Designing a minibinder against a NusG-like N-terminal domain-containing protein from Timema

Target sequence: MQFVYFTDVIDVVHSSKKVRLGKLTEVIGKHRPLWPKYGEYRFVPRQRWLHNLEHGGIVLLYHPCVNPLALDRLKSMVTNCIRKHVITPFTLLDEERPFALLAWGCRLTMSVPSYAVVKDFIMKHALRGPEMLDTEGQYDLELMVPAGKVSRMAFDELCPYD

Starting binder sequence: MLSPLEYKKIRQELVMLMSEAHDLVREDIDKGGNNPELEKKIMEKLDRMEDLIELIGEEEYNELSEIVKSWLENGYDIEFLPNGSFRPVNQ

Co-folded model of the target and the binder:
Amino acid sequence: MQFVYFTDVIDVVHSSKKVRLGKLTEVIGKHRPLWPKYGEYRFVPRQRWLHNLEHGGIVLLYHPCVNPLALDRLKSMVTNCIRKHVITPFTLLDEERPFALLAWGCRLTMSVPSYAVVKDFIMKHALRGPEMLDTEGQYDLELMVPAGKVSRMAFDELCPYD
Amino acid sequence: MLSPLEYKKIRQELVMLMSEAHDLVREDIDKGGNNPELEKKIMEKLDRMEDLIELIGEEEYNELSEIVKSWLENGYDIEFLPNGSFRPVNQ
Repeated sequence: MQFVYFTDVIDVVHSSKKVRLGKLTEVIGKHRPLWPKYGEYRFVPRQRWLHNLEHGGIVLLYHPCVNPLALDRLKSMVTNCIRKHVITPFTLLDEERPFALLAWGCRLTMSVPSYAVVKDFIMKHALRGPEMLDTEGQYDLELMVPAGKVSRMAFDELCPYD
Repeated sequence: MLSPLEYKKIRQELVMLMSEAHDLVREDIDKGGNNPELEKKIMEKLDRMEDLIELIGEEEYNELSEIVKSWLENGYDIEFLPNGSFRPVNQ
């Protein structure tokens, strides 16, 4: 077994913020059942949520020390746009841009959440993984809020409440 | 084809791995998260679990996981017996 935590990074400059878009060039190998159920976690190890990207999901990462009101707004933006989300802290984020959204091959980093930017990223990059599935993974250690409790759209819908 | 004893031991090992992964994730959280050494250990446990799931099937694993998750969420420890069985115990 191998730790694989490297990506090619493709930066996307947001017009009013320093935003960077990452590209993951290696996929953790086998498609196995212990990838995260969609939802908000107390913590998910990075190796686990990399699998969600392959299935077309969005991963919301945040630094643990961010402003909780800003984080709550960002969570609402994401949960209202996509059921296939994983939300978890990530201590390795740059403190100047402590919020990130990840999709397969793409990364957006943000200092201040913006709905327009978040929606555009999700609409352009979500549901575009190489191994699209209509099911969920079985990993749920420290799952706090299952996506089905807060995101009412189908797995193939994006931002239906515009 | 797995013998009854082999099947029972695979189930027991899966439960041990679930408990160990649960404890490692909580330790990582307590230490601030994203600790590389703990993340490596967690991955090793989960990789072994996936190998065992291939042997018993996902449906069997899902049923087992729901039981064990209930025990862990309610704060039980798990006792592992030499005959391959396991049971919840108070902390």

Nothing here is measured in an experiment: all structures and effects on binding are a model's predictions.

1. Q: What does S65→K, in the binder's third helix, do?

A: Predicted affinity rises sharply, and the mutation is kept. Serine has no lasting contact with the target, whereas lysine lies against target D140, forms a salt bridge with it and hydrogen-bonds to the backbone of target Q138. Its length and positive charge probably let it use an acidic site that serine cannot reach.

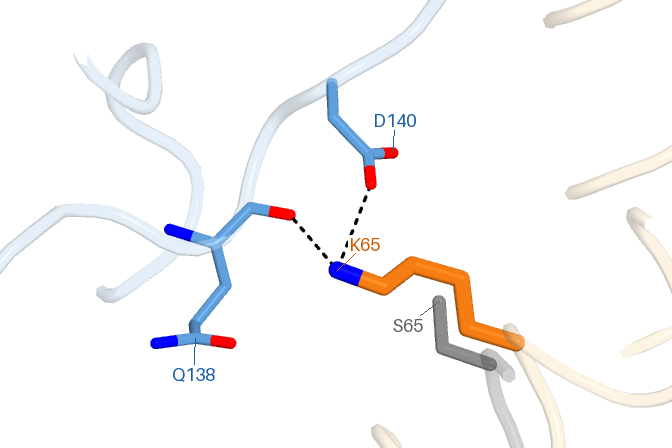
S65→K near target Q138 and D140, with the old side chain in gray, the new one in orange and target residues in blue. Each close-up shows one of several predicted models, with close polar atoms joined by dashes; a bond that most other predictions lack is treated as absent in the text.

2. Q: How does L46→Q, in the second helix, fare?

A: The candidate ranks far worse than the best design so far, so L46 stays. Leucine nestles against target L34, R48 and Y139, and glutamine retains only Y139. Binder D28, I42 and E50 also lose their packing against target F43, P45 and P33, respectively. A polar amide seems a poor substitute for a hydrophobic side chain that helps seat the helix.

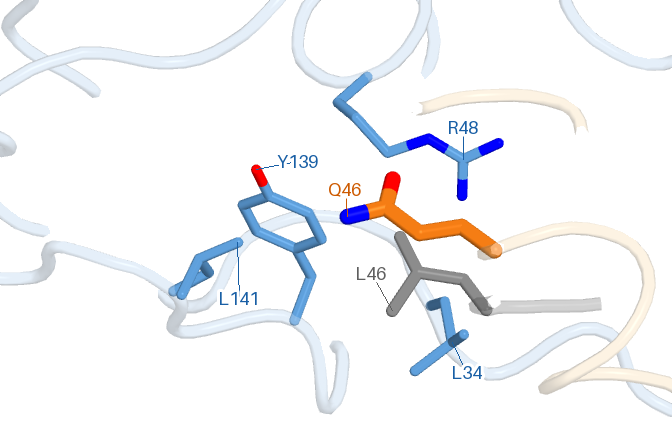
L46→Q with target L34, R48, Y139 and L141.

3. Q: What follows from reversing a charge in the second helix with E39→R?

A: Computed binding goes down steeply, and the mutation is dropped. Glutamate rests against target P45, but with arginine the model cannot place the binder reliably. That packing alone does not explain so large a loss, though repulsion from nearby target R46 is a possibility.

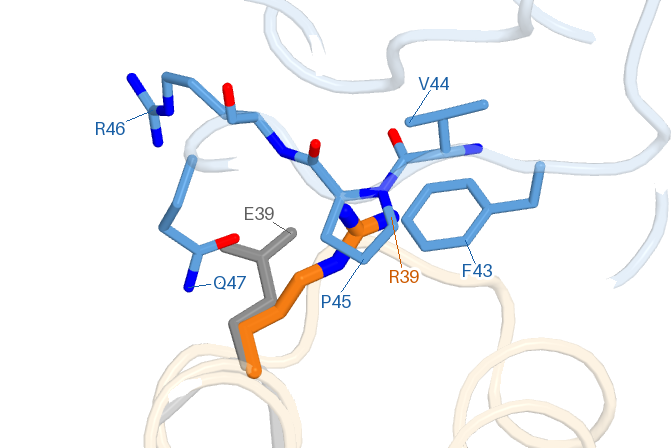
E39→R laid onto the earlier design's pose, beside target P45, R46 and Q47.

4. Q: What happens with D28→G/E54→R, in the first and second helices?

A: The pair is predicted to weaken binding, and neither mutation is kept. Glycine gives up the contact that D28 makes with target F43. Binder E54 only grazes target G29 and K30, while its replacement brings a positive charge close to target R32. Binder V25 gains a contact with target E142, evidently too little to compensate. Lost packing, repulsion or both could be responsible.

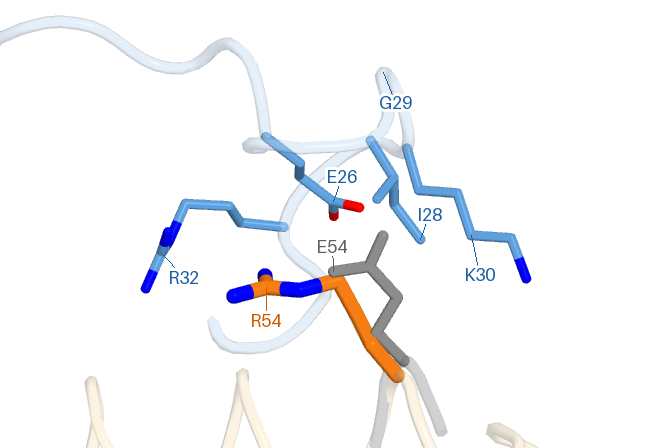
E54→R near target G29, K30 and R32.

5. Q: How does the second helix respond to E50→K?

A: Predicted affinity falls a long way, so E50 remains. The glutamate sits against target R32, P33 and L34, forms salt bridges with target R32 and R48, and hydrogen-bonds to the backbone of L34. The lysine candidate has no dependable pose. Lysine cannot accept a hydrogen bond and would bring positive charge between the arginines, either of which may contribute.

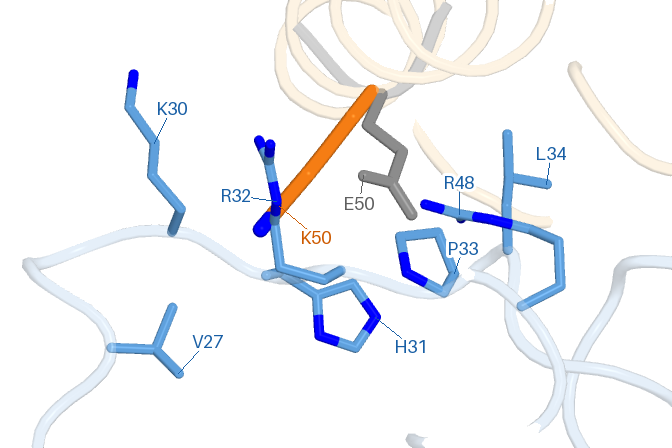
E50→K overlaid on the earlier design's pose, with target R32, P33, L34 and R48.

6. Q: What about an uncharged side chain there, with E50→M?

A: This candidate ranks far worse and is set aside. The model finds no convincing placement, so there are no new contacts to compare. Methionine could in principle supply packing, which suggests that glutamate's polar interactions, such as its hydrogen bond to the target L34 backbone, are what is missed.

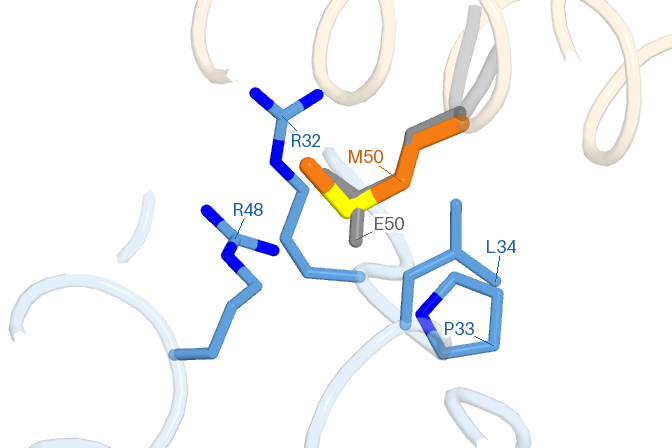
E50→M laid onto the earlier design's pose, among target R32, P33, L34 and R48.

7. Q: What is the effect of N34→K, in the loop between the first two helices?

A: It is predicted to weaken binding greatly, and N34 is retained. Asparagine touches target F43 and F90 and hydrogen-bonds to both the side chain and backbone of target T91. With lysine, the binder's position becomes uncertain. A long, charged side chain may fit poorly where a compact, neutral amide lies close to the target.

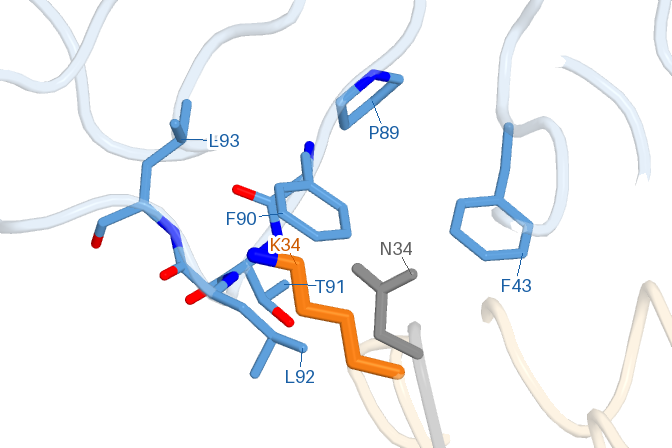
N34→K overlaid on the earlier design's pose, near target F43, F90, T91 and L92.

8. Q: Where does I29→H, in the first helix, rank?

A: It ranks better and becomes the best design so far, with K65 carried along. Histidine keeps isoleucine's packing against target R42 and F43 but loses that with target E142, which now hydrogen-bonds to binder H22. The binder loop changes partners too: N34 leaves target F43 and T91 and hydrogen-bonds to the backbone of target R46, while the backbone of binder G32 bonds to T91. The gain may come from this rearrangement, since histidine itself adds no contact.

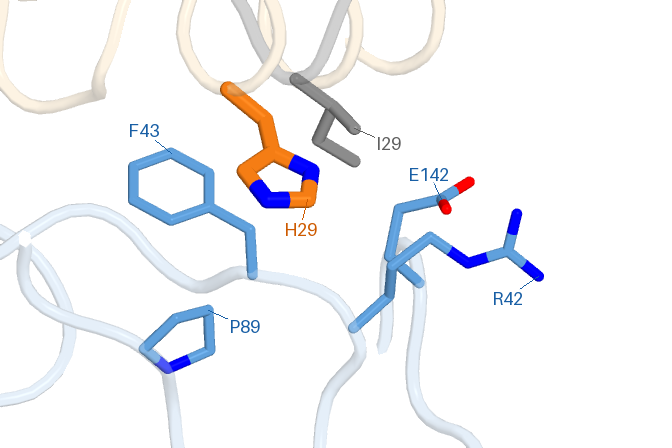
I29→H with target R42, F43, P89 and E142.

9. Q: What comes of Y61→T, in the third helix?

A: Computed binding drops heavily, so Y61 stays. Tyrosine leans on target L34, and the threonine candidate cannot be positioned with confidence. Threonine is probably too short to cover that leucine, and its branched side chain is also less suited to a helix.

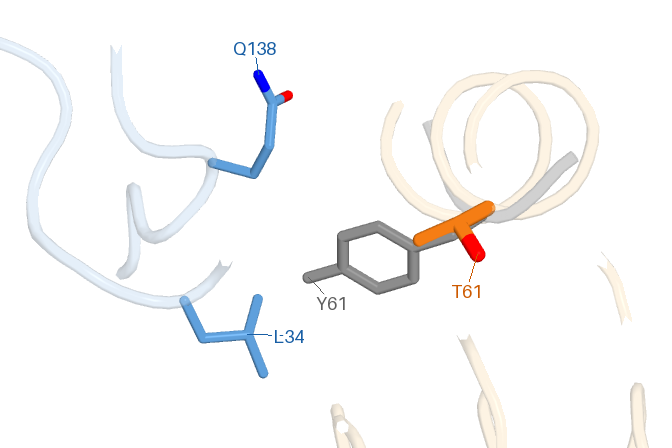
Y61→T laid onto the earlier design's pose, with target L34 and Q138.

10. Q: How does an aromatic ring fare in the second helix, with E50→Y?

A: The candidate ranks far worse and is discarded. In the best design so far, E50 no longer shows its salt bridges, but it still touches target R32, P33 and L34 and hydrogen-bonds to the L34 backbone. Tyrosine yields no trustworthy pose. Its bulky ring may be unable to reproduce that close approach to the backbone.

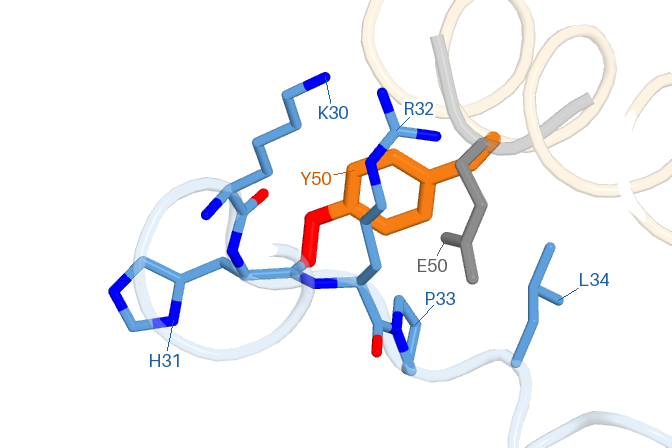
E50→Y near target H31, R32, P33 and L34.

11. Q: What does M18→K/M43→E, spanning the first and second helices, do?

A: The pair is predicted to strengthen binding, and both mutations join H29 and K65. Binder M18 has no stable contact, whereas K18 forms a salt bridge with target D140 and rests on target L141. Binder E43 keeps methionine's packing against target Q47 and adds a salt bridge to target R48. Elsewhere, binder H22 settles against target L141 and E142, and binder N34 trades its hydrogen bond to target R46 for packing against target L92. Binder K65 loses its packing against D140, and binder E66 no longer sits near that like charge. Both new charges complement the target, but this candidate cannot separate their effects.

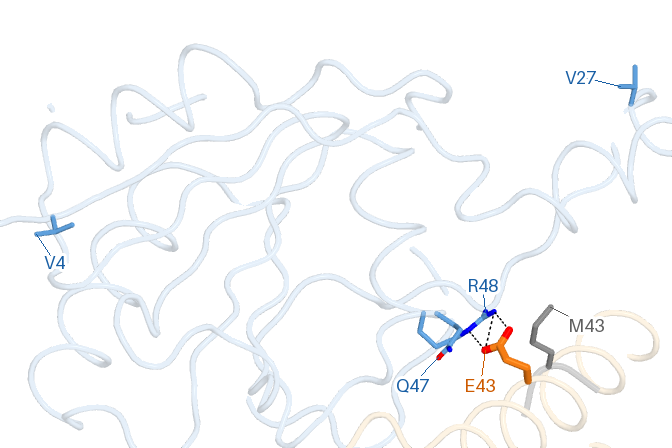
M43→E with target V4, V27, Q47 and R48.

12. Q: What happens when the acid becomes an amide, with E50→Q?

A: Predicted affinity is essentially unchanged, and the design keeps E50. Like glutamate, glutamine lies against target R32 and L34 and hydrogen-bonds to the L34 backbone, and it also touches target P33. At least in this background, shape and the ability to accept a hydrogen bond appear to matter more than negative charge.

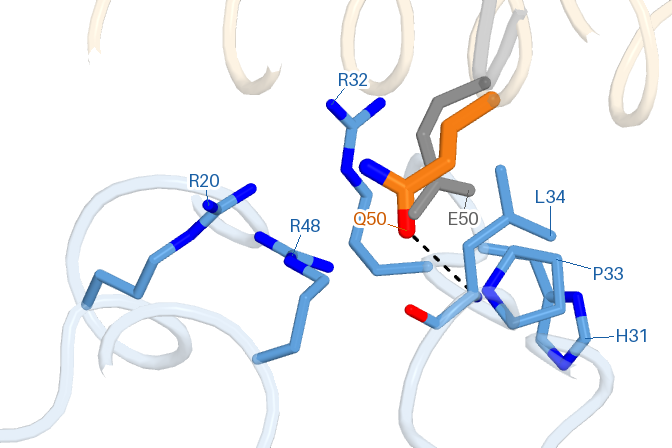
E50→Q beside target R32, P33, L34 and R48.

13. Q: How does E43→K, in the second helix, compare?

A: Computed binding goes down, so E43 is retained. Lysine loses the salt bridge to target R48 and only brushes target Q47. Binder E39 exchanges its packing and side-chain hydrogen bond with Q47 for a bond through its backbone, while target L34 gains contact with binder L46 and loses it with binder Y61. This supports an acid facing R48, although it does not show how much of the earlier paired gain comes from E43.

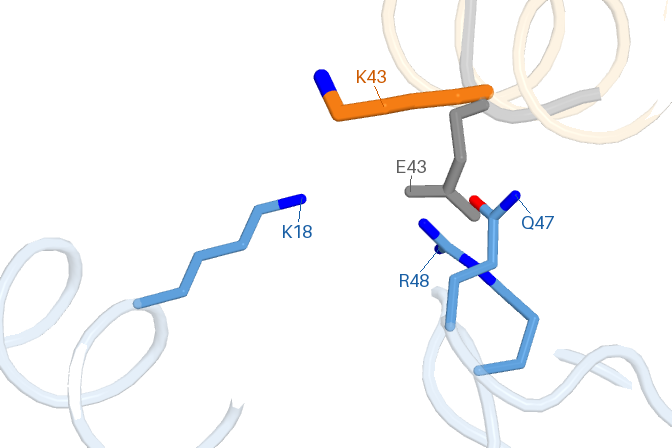
E43→K with target K18, Q47 and R48.

14. Q: What is the result of D51→E/Y61→H, in the second and third helices?

A: Predicted affinity falls sharply, and neither mutation is carried forward. Binder D51 forms a salt bridge with target R32 and binder Y61 covers target L34, but neither replacement holds a contact. The binder shifts, parting its E58 from target P33 and breaking the hydrogen bonds from its K65 to target Q138. The Y61→T result makes loss of tyrosine a plausible cause, but D51→E may contribute too.

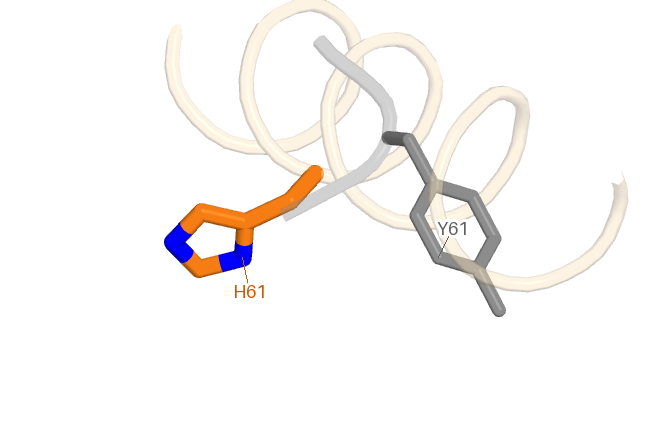
Y61→H with the old binder laid onto the new pose and no target residue near enough to draw.

15. Q: And what does E50→F do in the second helix?

A: It ranks worse, so E50 stays. Phenylalanine lies against target H31, R32 and P33 but lacks glutamate's packing and backbone hydrogen bond with target L34. Binder I53 also loses target P33 and L34, and binder E58 loses P33. Among the replacements tried here, only glutamine holds its rank, which points to that hydrogen bond and a glutamate-like shape as the useful features.

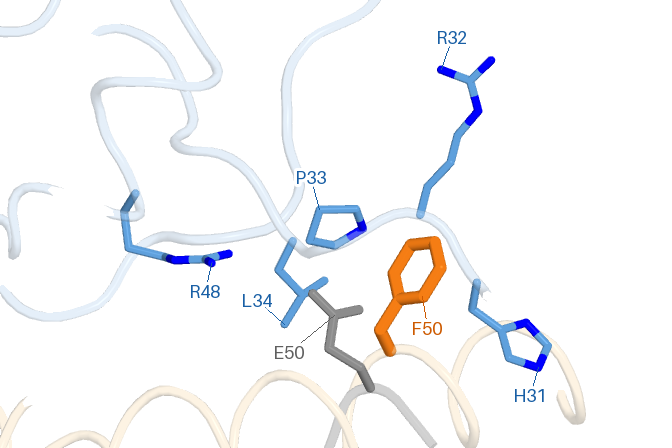
E50→F among target H31, R32, P33, L34 and R48.

The best design overall is candidate 11, carrying M18→K/I29→H/M43→E/S65→K. It ranks far better than the start, and its interface is predicted with confidence.

Final binder sequence: MLSPLEYKKIRQELVMLKSEAHDLVREDHDKGGNNPELEKKIEEKLDRMEDLIELIGEEEYNELKEIVKSWLENGYDIEFLPNGSFRPVNQ

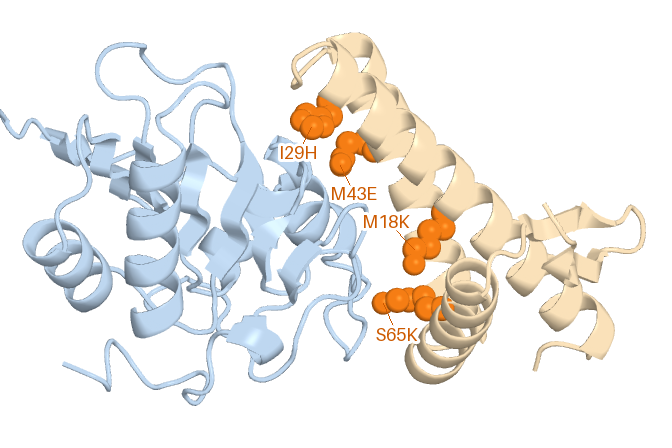
The whole final complex, with the target in pale blue, the binder in pale orange and side chains that differ from the start as orange spheres.

The predictions favor a binder that matches two oppositely charged regions of this target. On the acidic side, binder K65 and K18 pair with target D140, while binder H22 and R26 engage target E142. Lysine at 65 gives the clearest single gain. On the basic side, binder E39 pairs with target R46, binder E43 with target R48, and binder D47 and D51 with target R32.

The model also favors hydrophobic packing: leucine at binder 46 against target R48 and Y139, and tyrosine at binder 61, which joins binder M49 and I53 around target L34. Binder position 50 is best served by glutamate or glutamine, hydrogen-bonded to the L34 backbone. Histidine is preferred to isoleucine at binder 29, beside target R42 and F43, and asparagine to lysine at binder 34.

The changes to avoid, by these predictions, are positive charges at binder 34, 39, 43 and 50, and possibly 54, along with methionine or an aromatic ring at 50, a polar amide at 46 and a smaller side chain at 61.